Designing a minibinder against a DUF4738 protein from Bizionia

A leucine on a strand of the target, a DUF4738 domain-containing protein from Bizionia, lay at the heart of the binding site. Both helices of the starting 64-residue minibinder, and the loop between them, rested hydrophobic side chains against it. All structures and binding effects described here were computed, and none was measured.

Target sequence: MKYRSLIFLIGCTIIFAGCDGRNRLHKTPKEVLQESKLLDSFSENTNYIPEEYTEIETDTILNNGFRVHIKTFSDMENSFLELTETESVNEKTRFREFKSDVTVFKDDAEIFHKTIDKAFFANQNESHELDLNLMTLLMVDVNQLPDASSNQLEEAQIEFYYLHTKRDYKLQYLLRIQPNGEFILSNFEN

Starting binder: IIIKIITIITIITTAISIINRIERWDFGDRDYPPGERRERRERRIRRMRENLIRIAINTIRRLL

Predicted starting complex, target first:
């Protein structure tokens, strides 16, 4: 409900800004060309999400002697195109790829270090490869397990959530880091 | 100017649509007690919403 009022307000602003026009009486050949270049601009306009370099960095200390440092950041050189009906009107949206630099410590010793991306998960489950090509990383989270059963686990649990930007579909991965630095990967689809 | 405004509206609309989808997701926490399951779900949705908002702001800021 609130966002509909915001959209209406933005729409009203556009209308008021447009009322500044004196275009009909003073339209010159240069102004006609400007309108033509506006149309060409639509055909070439690519919007990136995110536009700027974006990173999220976390450091999580677990009760079982594990510590997990994660830096998730946008890959400024790789993106995938989202096809929407709006984008078919000459405006293209590209979602930047993300990478997660995961470092895990056990009793202050580094036991795991890897930069994780969609290829890492696709290599573990090839049936997900095509789906992942059109999905973006929504969140990377370290599982907080404060109860007694979680304290018996000698592992760090890291969750990765991928979102399909158009369909109501997600891929959820659980990365479990063992004390010896080996990992176990599982997934949940929804 | 018009192109920028349309792009901003599209970004905001997309973010709202994704937030509504996330709130309906099943995260596979069926094996957890109901109270813990609710807390985990709410924490995940809040963090996902925060990440979406951060991405949207970074994109809109560049356009302004």
């Amino acid at each position: 409900m609130k966002y509909r009022s915001l959209i209406f307000l933005i729409g009203c602003t556009i209308i008021f800004a447009g009322c500044d026009g004196r275009n009909r009486l003073h339209k010159t050949p240069k102004e006609v060309l400007q309108e033509s270049k506006l149309l060409d601009s639509f055909s070439e306009n690519t919007n990136y999400i995110p536009e700027e370099y974006t990173e999220i960095e976390t450091d999580t200390i677990l009760n079982n002697g594990f510590r997990v440092h994660i830096k998730t950041f946008s890959d400024m050189e790789n993106s995938f195109l989202e096809l929407t009906e709006t984008e078919s009107v000459n405006e293209k949206t590209r979602f930047r790829e993300f990478k997660s630099d995961v470092t895990v410590f056990k009793d202050d010793a580094e036991i795991f270090h890897k930069t994780i991306d969609k290829a890492f998960f696709a290599n573990q489950n090839e049936s997900h490869e095509l789906d992942l090509n059109l999905m973006t990383l929504l969140m990377v989270d370290v599982n907080q397990l404060p109860d007694a059963s979680s304290n018996q686990l000698e592992e760090a649990q890291i969750e990765f959530y991928y979102l399909h930007t158009k369909r109501d579909y997600k891929l959820q991965y659980l990365l479990r880091i063992q004390p010896n630095g080996e990992f176990i990967l599982s997934n949940f689809e929804n | 100017i018009i192109i920028k405004i349309i792009t901003i509206i599209t970004i905001i609309t997309t973010a709202i649509s994704i937030i509504n989808r996330i709130e309906r997701w099943d995260f596979g926490d069926r094996d957890y007690p109901p109270g813990e399951r609710r807390e985990r779900r709410e924490r995940r949705i809040r963090r996902m919403r925060e990440n979406l908002i951060r991405i949207a702001i970074n994109t809109i800021r560049r356009l302004l």

That leucine was L138, and the target's M139, Y161 and L163 extended the nonpolar surface around it. The binder's first helix ran past target L163 and D168, its loop reached K170, Q172 and F188, and its second helix stretched from M139 toward P50 and E51. Each design made a single edit to the best design so far and was compared with it.

The first design carried I55E, replacing a second-helix isoleucine that rested against target P50. It was predicted to bind far worse. No reliable placement of the binder emerged, so its new contacts were unknown. A likely reason was that glutamate brought a charge to a nonpolar contact, where shedding its bound water would be costly.

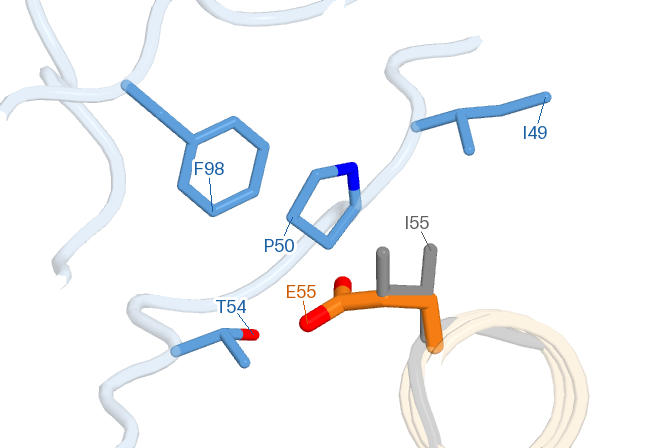
I55E is laid onto the earlier design's pose, with the old side chain gray, the new one orange, and target I49, P50, T54 and F98 blue. Throughout, dashed lines are the polar contacts of just the one model drawn; the description keeps to bonds found in a majority of the models.

In the binder's loop, D26Q changed an aspartate that lay against target F188 and made backbone hydrogen bonds to K170 and N190. The predicted effect was negative. Glutamine only grazed target Q172, F188 and N190. The backbone hydrogen bond to Q172 passed from binder F27 to G28, binder D29 came near the like charge of target E159, and binder R24 lost its salt bridge to D168. These shifts suggested that aspartate had helped to shape the loop.

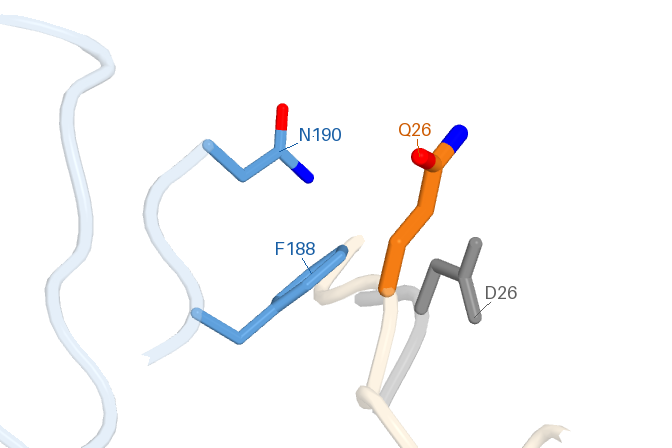
D26Q is shown beside target F188 and N190.

D26L put leucine in place of the same aspartate next to target F188. The result was a large predicted loss, and the complex could not be modelled with confidence. Leucine might seem a natural partner for phenylalanine, but both replacements pointed to a loop that depended on a short, negatively charged side chain here.

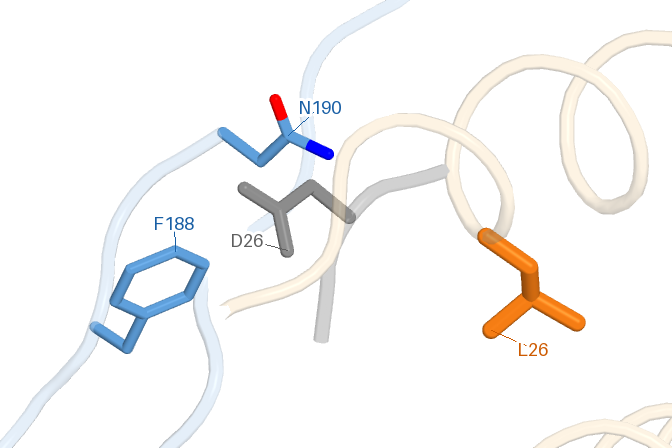
D26L is overlaid on the earlier design's pose, near target F188 and N190.

A15I enlarged a first-helix alanine that had no consistent contact with the target. This design was predicted to bind far better, and the edit was carried forward. Isoleucine made no consistent contact either, although the distant binder R62 gained a salt bridge to target E51. The contacts did not explain so large a gain; better packing within the binder was one possibility.

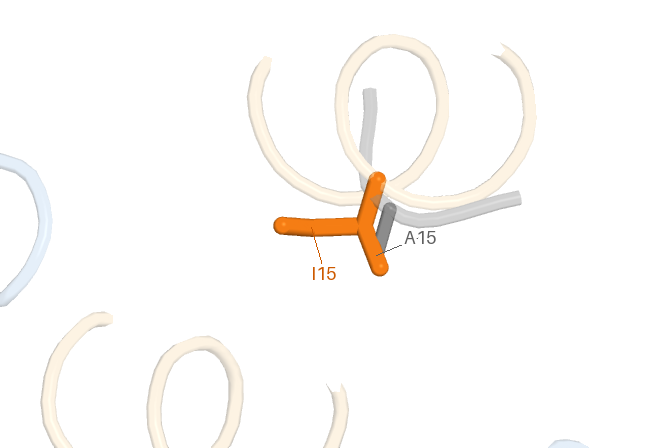
A15I is shown with no target residue close enough to be drawn.

G28P exchanged a flexible loop glycine, which only brushed target F188, for a rigid proline. Predicted binding stayed about the same, and glycine was retained. Proline settled against target Q172 and F188, but binder F27 lost its backbone hydrogen bond to Q172, so the two changes may have cancelled.

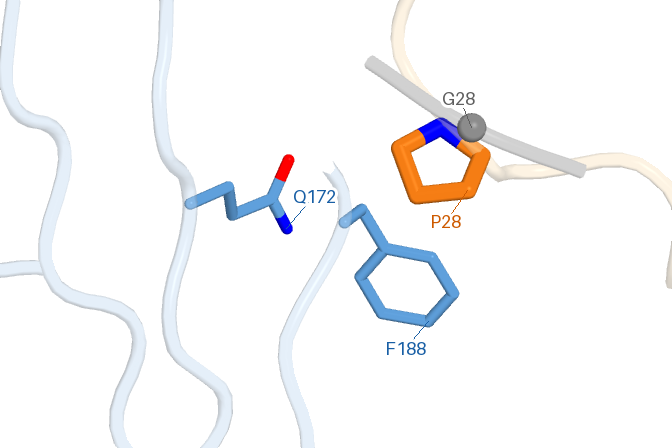
G28P is shown with target Q172 and F188, the old binder laid onto the new pose.

The next design, R54S, shortened a second-helix arginine that lay across the target's T54 and I56. The edit was predicted to destabilize the complex greatly. Serine kept no lasting contact, and although some contacts formed elsewhere, binder I55 lost target F98 and binder N58 lost a backbone hydrogen bond to E52. Arginine's long carbon stem had probably served as a packing surface that held this stretch of helix down.

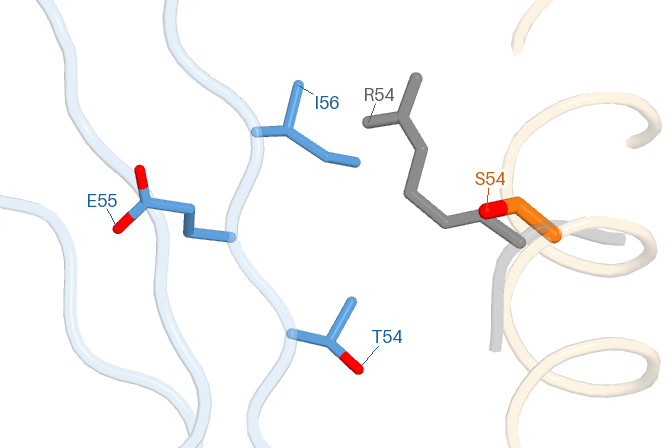
Binder R54S is shown against target T54, E55 and I56.

On the first helix, I18S replaced an isoleucine that leaned on target L163. A predicted loss followed. Serine scarcely reached L163, and among several rearrangements, binder R21 also left that leucine. A small polar side chain presumably could not cover this hydrophobic spot.

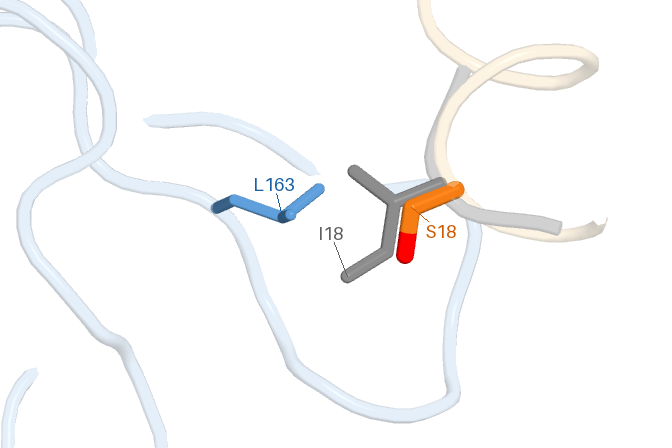
I18S is shown next to target L163.

F27W enlarged a loop phenylalanine that sat against target Y161 and hydrogen bonded through its backbone to Q172. The design was predicted to bind worse. Tryptophan touched target L138, Y161 and K170, but the bond to Q172 disappeared and binder W25 lost its own contact with L138. The bigger ring seemed to win its place by displacing a neighbour.

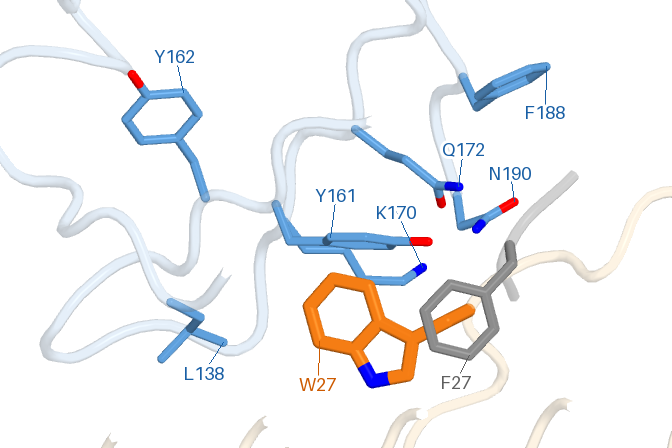
F27W is shown among target residues including L138, Y161, K170 and Q172.

With A56H, histidine replaced a second-helix alanine that made no regular contact with the target. The predicted effect was positive, and the edit joined A15I in the best design so far. Histidine reached target I49, and its ring probably helped by covering a nonpolar surface beyond alanine's reach. Other contacts moved as well: binder R21 gained a salt bridge to target D168 and I22 met L138, while binder R61 lost a salt bridge to E52.

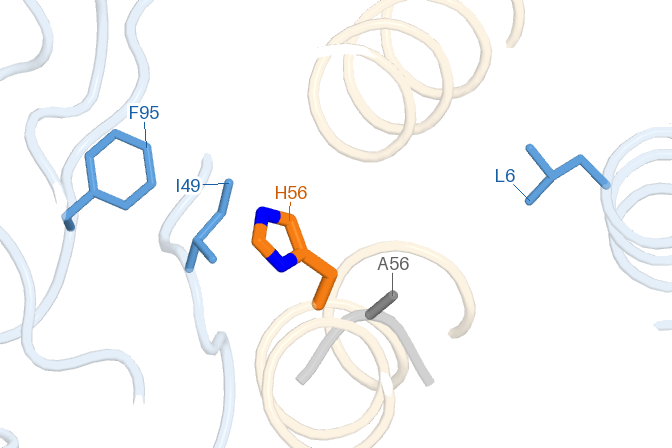
A56H is shown with target L6, I49 and F95.

Near the end of the second helix, R62K altered an arginine that both touched target E51 and formed a salt bridge with it. The predicted effect was neutral, and the edit was not kept. Lysine stayed against E51 without the salt bridge, suggesting that this pairing was worth little, as is common for charges exposed to water.

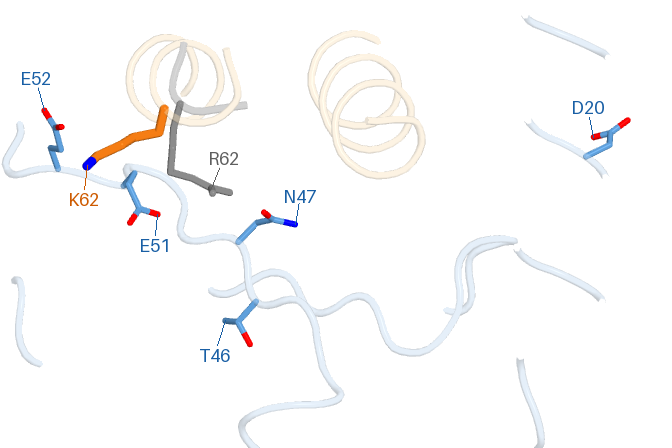
R62K is shown near target residues including N47, E51 and E52.

R61V changed the adjacent arginine, which by then had no stable partner on the target. There was no clear predicted gain or loss, so arginine remained. Valine found no partner either, consistent with a position that contributed little to the interface.

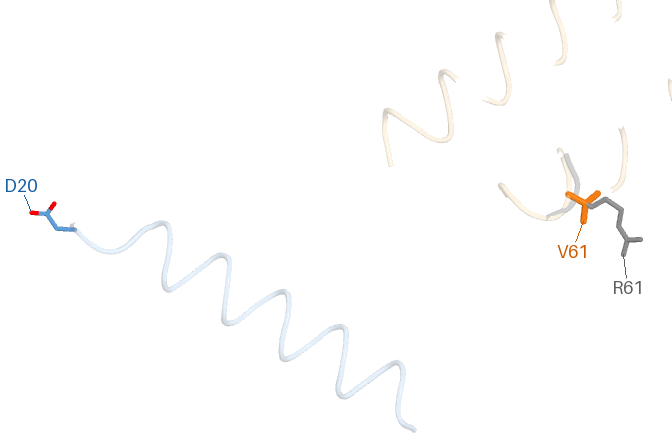
R61V is shown with target D20.

R47Y replaced a second-helix arginine that lay on target M139 and formed a salt bridge with D141. This design was predicted to bind about equally well and was set aside. Tyrosine rested against both M139 and D141. Either the salt bridge mattered little, or the ring's packing made up for it.

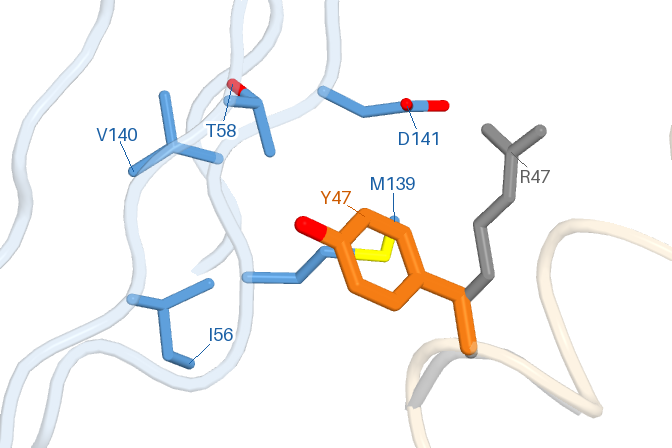
R47Y is shown among target residues including M139, V140 and D141.

R47P put proline in place of that same arginine facing target M139 and D141. It was predicted to destabilize the complex. Proline still met M139, but the salt bridge was gone, as were the contacts of binder D26, F27 and R40 with target F188, Q172 and Q144, respectively. Since tyrosine had done without the charge, the likelier cause was proline's tendency to distort a helix, as it lacks a backbone amide hydrogen.

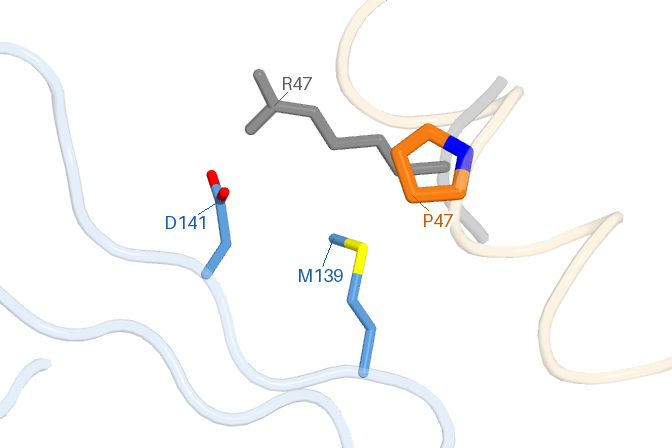
R47P is shown beside target M139 and D141.

At the tip of the second helix, L63E changed a leucine that only skimmed target N47. The predicted effect was negative. Glutamate skimmed N47 in the same way, so the contacts offered no explanation. A negative charge can weaken the C-terminal end of a helix, which may have played a part.

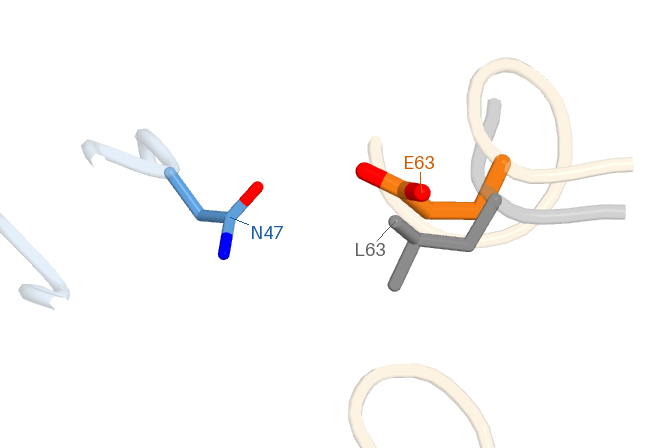
L63E is shown next to target N47.

M48I exchanged one hydrophobic residue for another on the second helix, where methionine nestled among target L138, M139 and Y161. The predicted loss was large. Isoleucine kept L138 and M139 but missed Y161, and the binder shifted, losing contacts that included those from its T7 to target E91 and its I55 to target I49. The site apparently suited a long, flexible side chain better than one branched close to the backbone.

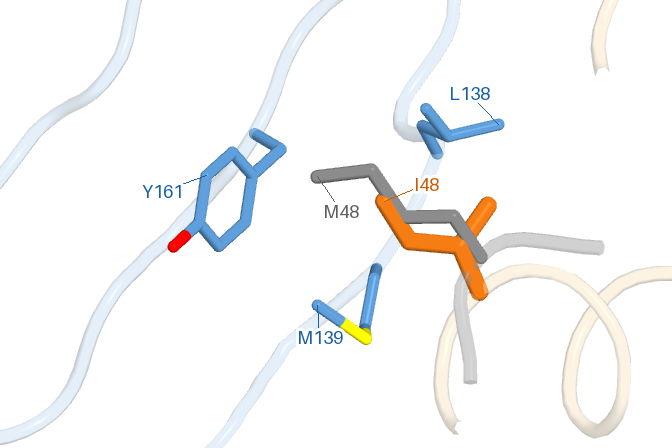
M48I is shown against target L138, M139 and Y161.

The best design overall combined A15I and A56H. It was predicted to bind far better than the starting binder, and its interface was modelled with confidence.

Final binder: IIIKIITIITIITTIISIINRIERWDFGDRDYPPGERRERRERRIRRMRENLIRIHINTIRRLL

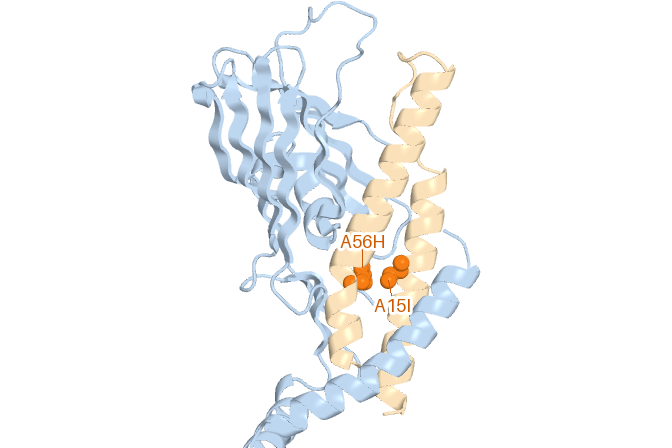
The whole final complex is shown with the target pale blue, the binder pale orange, and the side chains changed by A15I and A56H as orange spheres.

Taken together, the predictions favored a binder that covered the target's nonpolar strand surfaces with closely fitting side chains. At the centre, this meant a flexible methionine at binder position 48 against target L138, M139 and Y161, a hydrophobic isoleucine at 18 against L163, and phenylalanine at 27 against Y161, with aspartate beside it at 26. Binder I22, W25 and L52 also covered L138, and R21, R24 and R44 paired with target D168 or E159, though none of these was edited. Along the second helix, the predictions favored a long arginine at 54, isoleucine at 55 against target I49, P50 and F98, and histidine at 56 reaching I49. Isoleucine was strongly preferred to alanine at 15, despite lacking a direct contact.

The salt bridges from binder positions 47 and 62 appeared replaceable, and positions 28 and 61 tolerated the edits tried. The predictions argued against glutamate at 55 or 63, small polar residues at 18 or 54, the loss of aspartate at 26, a larger ring at 27, proline within the helix at 47, and branching near the backbone at 48.